Side-chain swaps in a nanobody against Lipid A deacylase

Target, Lipid A deacylase from Comamonas: MTHIRHWLALACLAGCAPLLAQTTSSYQTPTMYLQAGAGEDSSQALVLGVTLPWKSWSWPLGGGLVRGHWDLYAGAWSGRDLAQDRFHTAVIGAGPSLRWRGQQGASPWFLEAGTGLMVSHKHFYASDERMATRWNFASHIGLGMNWGPRQEHELSLRLQHASNASAKKPNPGVNFLLLRYAHAF

Starting nanobody binder, numbered sequentially along the chain: QVQLQESGGGLEQAGDSLRLSCAASGLFTFLYNSGWFRQAPGKEREFVAYIKPFDGRTYYTNSVKGRFTISRDNAKNTVYLQMNSLKPEDTAVYYCARGFFSRPLKSPENVVYWGQGTQVTVSS

Structure prediction before any mutation:
């Protein structure tokens, strides 16, 4: 009885202390994430990724702080081809993101914008057209929050646009509404 | 919730024009495809036209291509169907519709919100 009681008390104390230590600096740690959502014309996305924070770079803005990170991911997109048959493609991508947090960077809430390059092994389809390239720019905006004793949990809602910026036509573009769960490690 | 109000229906002669309007109210209207379906007597509701929320790309059923034009005024949160060169077979109750952007608004099962409908009658 005493061993279990002491163990539970130690777990409670340990869980509280890291939260206080991490609220001011924990947003500078790498994360691993799972991201999923839906796009136009029955499109779907599921990716795993990592975020790698930029070292000491920051930019004060509007009573808050902007920080940056690299975003790297791999996964799958699914959609319907011109015959309306479902197909799947692997995707990989990478790019920079900027994240703003109020309260001089201490807020658990954040706004994010980012961009990057993605590559798929098949041409994707959107708006009844075959996208002309297997590489596309992927840009997003997002809103999210952190929680937990070390602020180690993150949830965000993201709107992503992918297109080749008219480098080759057809370039209909595809938009996704995405949900991301990330965990600091 | 999204609430939809159609207007502009009526009686027209073949060859004439008519413009339907659909005003929407509610949250997150930018997440919906906007469109029109119609139901002739004794028939099921059929797709007429829809417009995508993000890029404004439009889709039409074959029988109305070149005669009907769908458009959107985002400031008024209103979708229009301009119906030119009306034919007697265009006679139907026209329903404004919204469906989530992730699914084509080409079938009734993809509709999340319906309007009450407005009658369009085209005589020879």
């Amino acid at each position: 009885m005493t061993h279990i009681r002491h163990w539970l008390a130690l777990a409670c104390l340990a869980g509280c202390a890291p939260l206080l230590a991490q609220t001011t600096s924990s947003y500078q740690t790498p994360t691993m994430y799972l991201q999923a959502g839906a796009g136009e014309d029955s499109s779907q996305a599921l990716v795993l990724g990592v975020t790698l924070p930029w070292k000491s770079w920051s930019w004060p803005l509007g009573g808050g702080l902007v920080r940056g990170h690299w975003d790297l991911y791999a996964g799958a997109w699914s959609g319907r081809d011109l015959a309306q048959d479902r197909f799947h493609t692997a995707v990989i991508g990478a790019g920079p993101s900027l994240r703003w947090r109020g309260q001089q960077g201490a807020s658990p809430w954040f706004l994010e914008a980012g961009t990057g390059l993605m590559v798929s092994h098949k041409h994707f389809y959107a708006s009844d057209e075959r996208m002309a390239t297997r590489w596309n720019f992927a840009s997003h905006i997002g809103l999210g929050m952190n929680w937990g004793p070390r602020q180690e949990h993150e949830l965000s809602l993201r709107l992503q646009h992918a297109s080749n910026a008219s480098a080759k036509k057809p370039n209909p573009g595809v938009n996704f509404l995405l949900l991301r769960y990330a965990h600091a490690f | 919730q999204v609430q939809l109000q159609e207007s502009g229906g009526g009686l027209e002669q073949a060859g004439d024009s008519l413009r339907l309007s659909c005003a929407a109210s509610g949250l997150f209207t930018f997440l919906y495809n906007s469109g029109w379906f119609r139901q002739a007597p004794g028939k099921e509701r059929e797709f007429v036209a829809y417009i995508k929320p993000f890029d404004g790309r439009t889709y039409y059923t074959n029988s109305v291509k070149g005669r009907f034009t769908i458009s959107r005024d985002n400031a008024k949160n209103t979708v229009y169907l301009q119906m030119n060169s009306l034919k007697p077979e265009d006679t139907a109750v026209y329903y404004c519709a919204r469906g989530f952007f992730s699914r084509p608004l080409k079938s009734p099962e993809n509709v999340v919100y319906w309007g009450q409908g407005t009658q369009v009658t085209v005589s020879s």

All structures and binding effects described here were computed, and none was measured.

1. The first candidate made the swap p.Phe54Tyr in the binder's CDR2 loop, where phenylalanine packed against the target's Leu159 and Asn175. The computed result was much weaker binding, so the starting design remained the template, the best design so far. Tyr54 still lay against Asn175 but lost Leu159, which suggests that a polar hydroxyl fitted poorly beside this hydrophobic side chain.

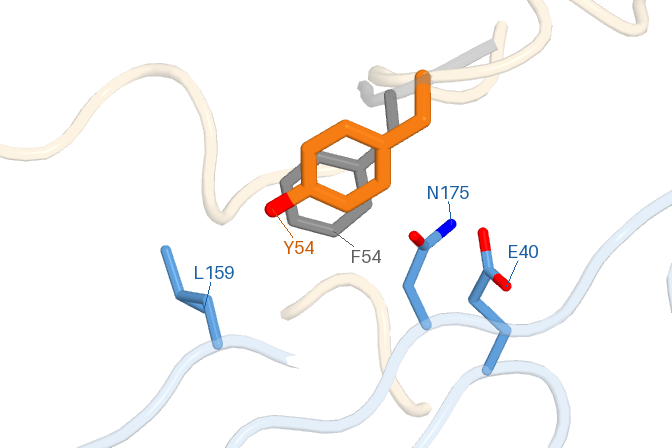
The p.Phe54Tyr swap near the target's Glu40, Leu159 and Asn175, with the old side chain gray, the new one orange and target residues blue. The close-ups each come from a single predicted structure, whose polar contacts are dashed; the text counts only contacts that most of the models share.

2. The same binder ring, resting on the target's Leu159 and Asn175, was replaced in p.Phe54Ile. As I read the prediction, this was a large loss for binding, and the template stood. The candidate could not be placed reliably on the target. Isoleucine is hydrophobic too, but short and branched, so the reach and flat shape of phenylalanine probably mattered.

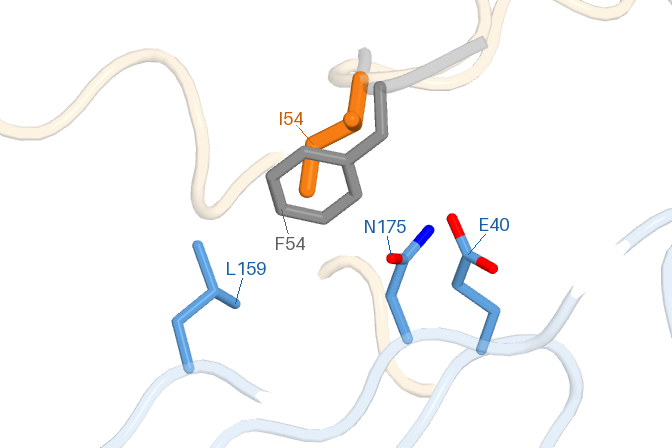
The p.Phe54Ile swap, with the target's Glu40, Leu159 and Asn175.

3. Next came p.Ser102Thr in CDR3, where the binder's serine made backbone-to-backbone hydrogen bonds with the target's Asp41 and Ser42. The modelled hold on the target became tighter, and this candidate became the template. Thr102 kept the bond to Ser42, lost the one to Asp41 and packed against the target's Ala38 and Gly39, while the binder's Phe101 gained contact with the target's Asn175. The extra methyl group likely filled space over those small strand residues.

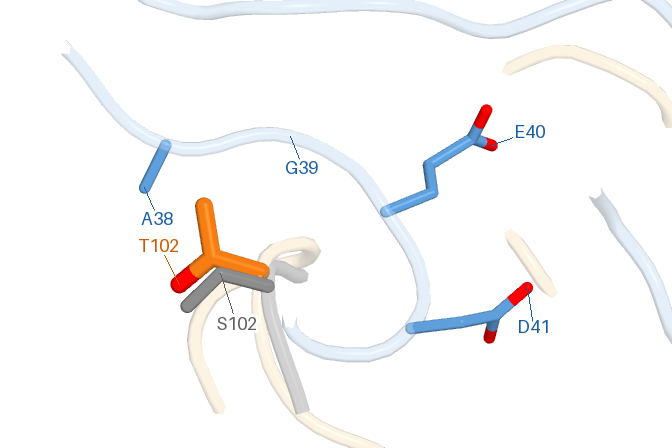
The p.Ser102Thr swap, with the target's Ala38, Gly39, Glu40 and Asp41.

4. The swap p.Arg103Gln replaced a CDR3 arginine that only grazed the target's Ser42. I'd call it neutral for predicted binding, and it was not carried forward. Gln103 formed a hydrogen bond with Ser42, but such a bond may gain little when water could satisfy the same groups.

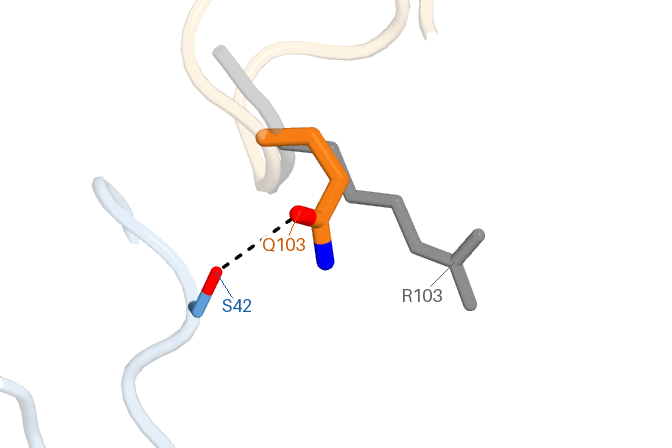
The p.Arg103Gln swap, with the target's Ser42.

5. This candidate combined p.Lys52Gly and p.Arg57Gly in CDR2. The binder's Lys52 had a salt bridge to the target's Asp41 and a hydrogen bond to its Ser127, while the binder's Arg57 lay against Ser127 and paired with the target's Glu129. In the model, the swaps seemed strongly unfavorable to binding, and both were dropped. No dependable bound arrangement emerged. Removing two positive partners of acidic loops was a likely cause, perhaps with added flexibility, though neither swap could be blamed individually.

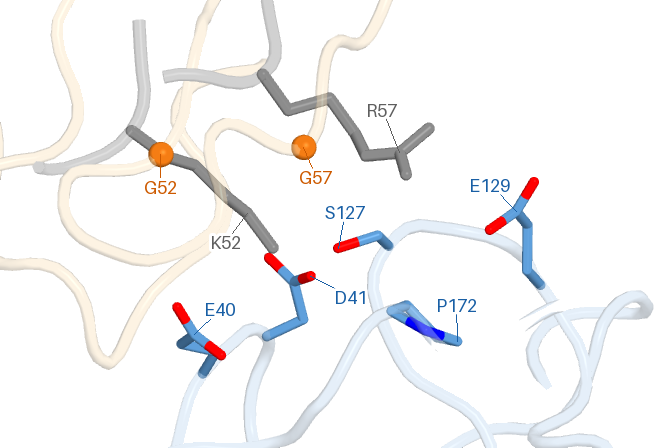
The p.Lys52Gly and p.Arg57Gly swaps, with the target's Glu40, Asp41, Ser127, Glu129 and Pro172.

6. Here p.Phe28Ile in CDR1 accompanied p.Phe101Tyr in CDR3. The binder's Phe28 had no consistent target contact, whereas its Phe101 packed against the target's Gly39, Glu40, Asn175 and Leu177. Tighter binding was computed for the pair, and both entered the template. Ile28 likewise made no lasting contact. Tyr101 packed on Gly39, Glu40 and Asn175 and hydrogen-bonded to the backbone of Asn175 and Leu177. A like-charge approach between the binder's Asp55 and the target's Glu40 also disappeared. Anchoring by the new hydroxyl was a plausible explanation, but the swaps were not tried separately.

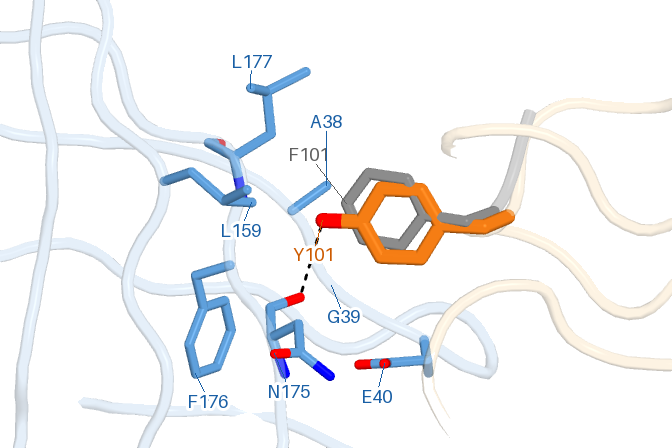
The p.Phe101Tyr swap, with the target's Ala38, Gly39, Glu40, Leu159, Asn175, Phe176 and Leu177.

7. In p.Tyr50Arg, the binder gave up a CDR2 tyrosine that brushed the target's Asp41. The way I see it, this was a predicted loss for binding, so tyrosine stayed. Arg50 formed a salt bridge with the target's Asp128, and the binder's Lys52 and Tyr59 gained contacts with the target's Glu40 and Ser127 backbone, respectively. These additions did not explain the decline; the tyrosine may have supported the binder's own shape.

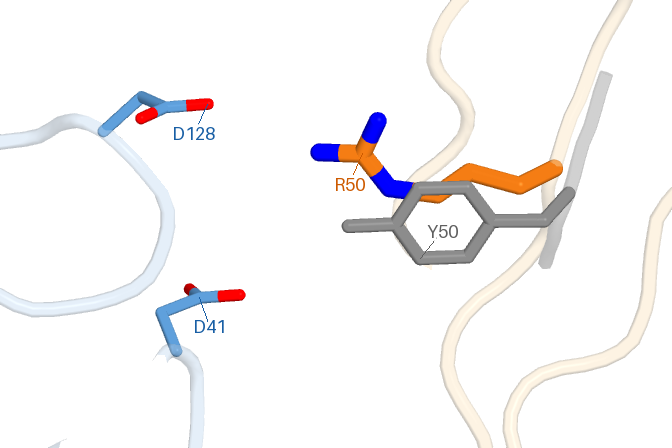
The p.Tyr50Arg swap, with the target's Asp41 and Asp128.

8. Two CDR3 neighbors changed together in p.Tyr101Arg and p.Thr102Ala. The tyrosine had packed on the target's Gly39, Glu40 and Asn175 and bonded to its backbone at Asn175 and Leu177. The threonine had covered the target's Ala38 and Gly39 and bonded to its Ser42 backbone. The predicted hold was far looser, and the template was kept. The binding position became uncertain. Losing both the ring and the threonine's bulk probably undid the fit against the strands, though their shares could not be separated.

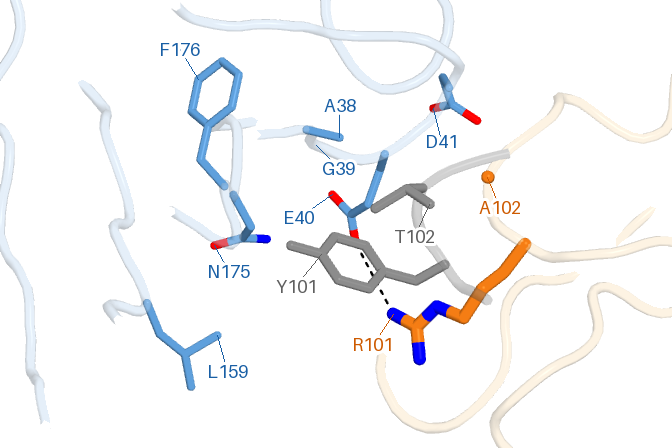
The p.Tyr101Arg and p.Thr102Ala swaps, with the target's Ala38, Gly39, Glu40, Asp41, Leu159, Asn175 and Phe176.

9. The swap p.Thr102Ser restored the binder's original serine in place of the threonine lying over the target's Ala38 and Gly39. I'd call it a heavy loser for predicted binding, and threonine was retained. Ser102 bonded to the backbone of the target's Asp41 and Ser42 but lacked that packing. The binder's Tyr101 also lost its contacts with the target's Asn175 and gained a bond to its Ala38 backbone. As in candidate 3, the methyl group appeared to help seat the neighboring ring.

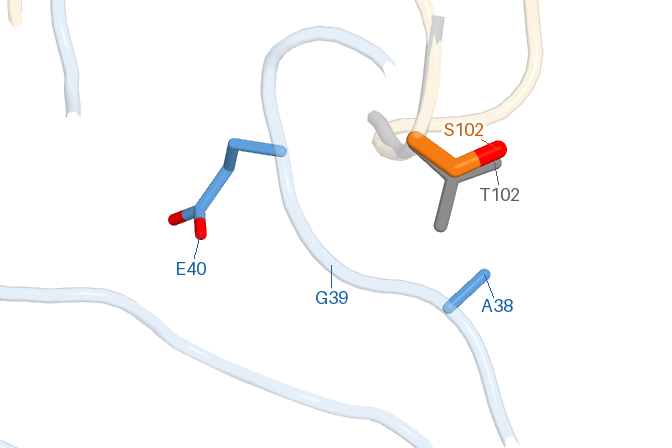
The p.Thr102Ser swap, with the target's Ala38, Gly39 and Glu40.

10. This candidate paired p.Arg57Ser with p.Arg103Asn. The binder's Arg57 had lain against the target's Ser127 and formed a salt bridge with its Glu129, while the binder's Arg103 only skimmed the target's Asp41 and Ser42. The combination seemed unfavorable to modelled binding and was set aside. The binder's Ser57 and Asp55 each hydrogen-bonded to Ser127, and Asn103 stayed in faint contact with Ser42. Since position 103 had tolerated glutamine, the lost salt bridge was the likelier cause, although it was not isolated.

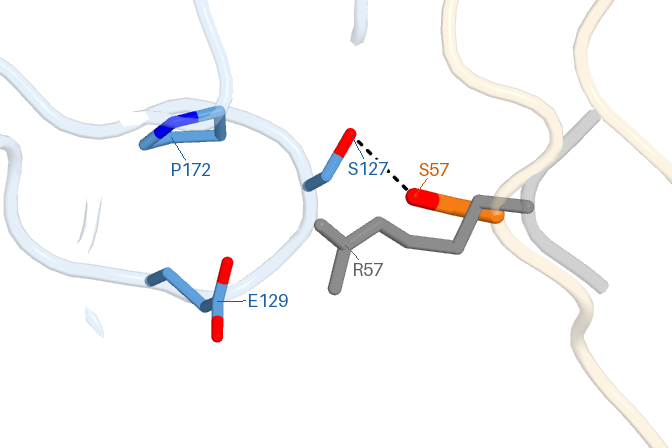
The p.Arg57Ser swap, with the target's Ser127, Glu129 and Pro172.

11. The swap p.Tyr101Glu replaced the binder ring that packed on the target's Gly39, Glu40 and Asn175 and bonded to the backbone of its Asn175 and Leu177. Much weaker binding was computed, leaving the template unchanged. The model found no trustworthy placement. Glutamate lacks the broad ring face, and its negative charge was probably unwelcome beside Glu40.

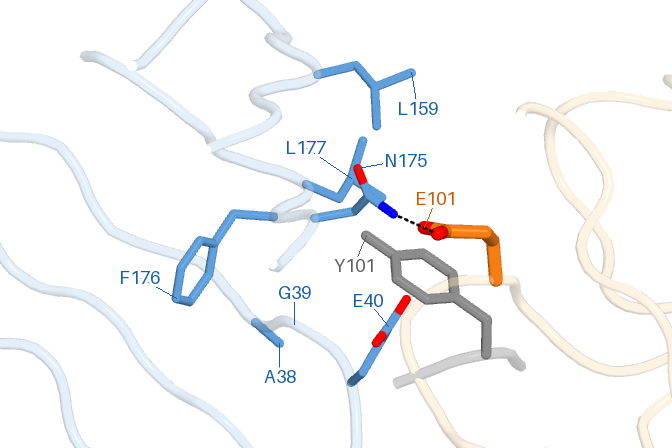
The p.Tyr101Glu swap, with the target's Ala38, Gly39, Glu40, Leu159, Asn175, Phe176 and Leu177.

12. With p.Thr102His, a ring replaced the binder threonine that rested on the target's Ala38 and Gly39 and shared a backbone bond with its Ser42. To my eye, the prediction was a severe loss for binding, and the swap was discarded. How this candidate would sit remained unresolved. Histidine was probably too bulky for a spot where the two backbones came so close.

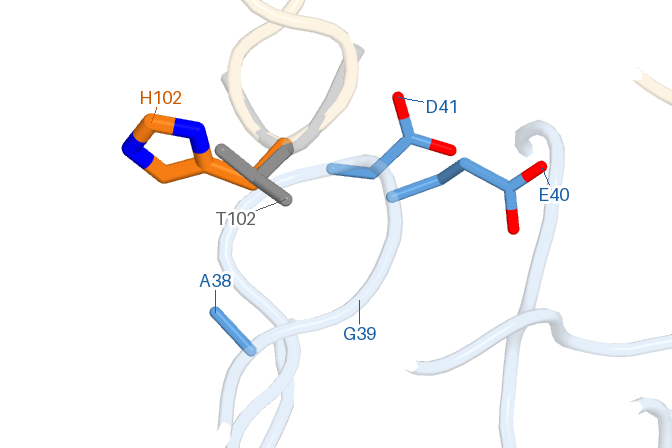
The p.Thr102His swap, with the target's Ala38, Gly39, Glu40 and Asp41.

13. The CDR2 swap p.Asp55Asn replaced a binder aspartate in slight contact with the target's Ser127 and Pro172. The computed hold tightened, making this candidate the template. Asn55 hydrogen-bonded to Ser127 and the Pro172 backbone. The binder's Arg57 shifted its packing from Ser127 to Pro172, and its Tyr59 bonded to the Ser127 backbone. Asparagine resembles aspartate in size but is uncharged and can donate hydrogen bonds, both likely advantages on this acidic surface.

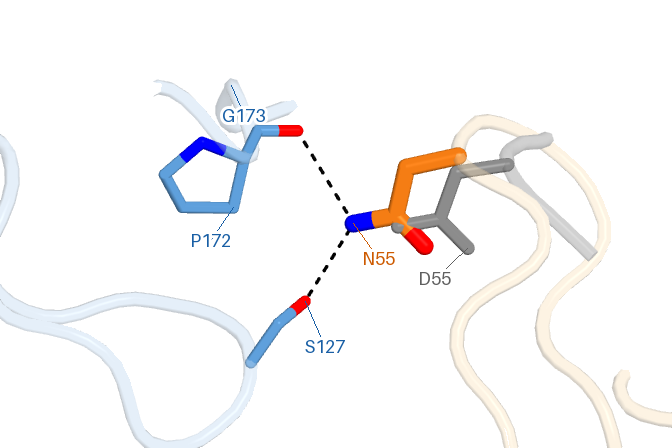
The p.Asp55Asn swap, with the target's Ser127, Pro172 and Gly173.

14. In p.Lys52Trp, the binder lost the lysine that formed a salt bridge with the target's Asp41 and both touched and hydrogen-bonded to its Ser127. I'd call this a big loser for predicted binding, and lysine stayed. Trp52 packed only on the target's Glu40. The binder's Asn55 and Arg57 lost their contacts with the target's Pro172, and Arg57 returned to Ser127. A bulky neutral ring apparently could not replace the charge pair and disturbed its neighbors.

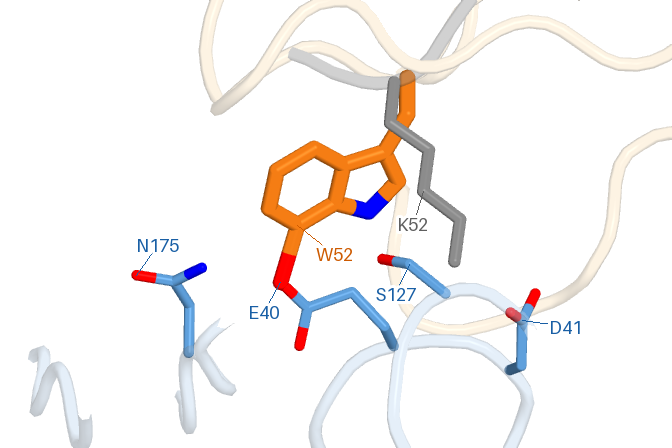
The p.Lys52Trp swap, with the target's Glu40, Asp41, Ser127 and Asn175.

15. The swap p.Phe54Thr put a small polar side chain where the binder's ring lay against the target's Leu159 and Asn175. In the template, it seemed highly unfavorable to computed binding and was not adopted. Thr54 hydrogen-bonded to Asn175, and the binder's Arg57 gained packing on the target's Ser127, but the Leu159 contact vanished. As with tyrosine, polar character apparently could not make up for that packing.

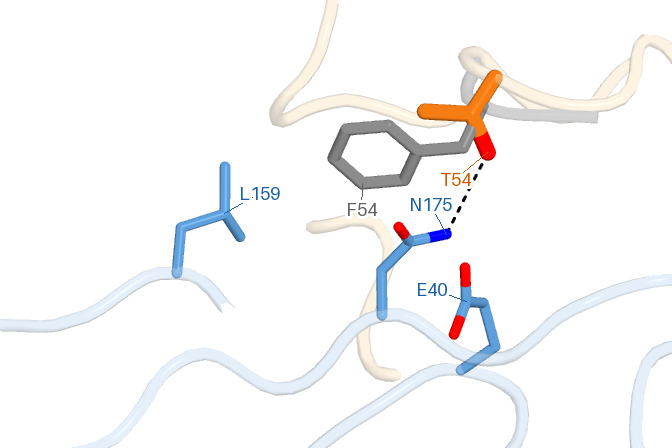
The p.Phe54Thr swap, with the target's Glu40, Leu159 and Asn175.

The best design was candidate 13, carrying p.Phe28Ile, p.Asp55Asn, p.Phe101Tyr and p.Ser102Thr. Its interface was modelled with confidence, and it was predicted to bind far better than the starting nanobody.

Final sequence: QVQLQESGGGLEQAGDSLRLSCAASGLITFLYNSGWFRQAPGKEREFVAYIKPFNGRTYYTNSVKGRFTISRDNAKNTVYLQMNSLKPEDTAVYYCARGFYTRPLKSPENVVYWGQGTQVTVSS

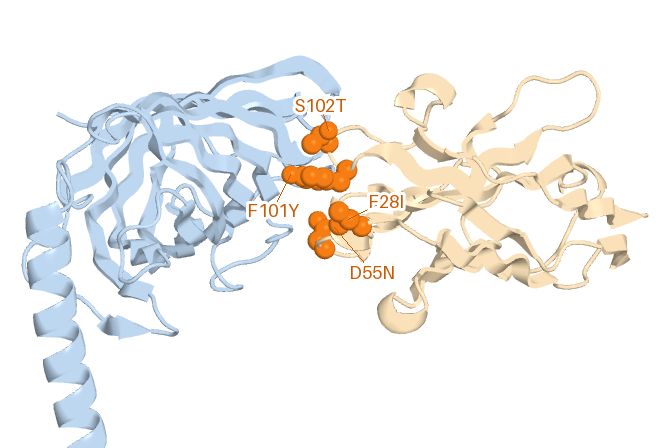
The whole final complex, with the target pale blue, the binder pale orange and side chains that differ from the start as orange spheres.

Against the target's strands, the predictions favored a close fit. That meant phenylalanine at binder position 54 over Leu159 and Asn175, an aromatic ring at 101 (tyrosine, gained alongside Ile28, reached the target's backbone), and threonine at 102 over Ala38 and Gly39. Against the target's loops, they favored lysine at binder position 52 for Asp41, probably arginine at 57 for Glu129, and neutral asparagine at 55 for Ser127 and Pro172.

The predictions argued against tyrosine, isoleucine or threonine at binder position 54, glutamate at 101, serine or histidine at 102, tryptophan at 52 and arginine at 50. An added hydrogen bond or salt bridge was not enough in itself, and the favored designs preserved both the packing on the strands and the charge pairs with the loops.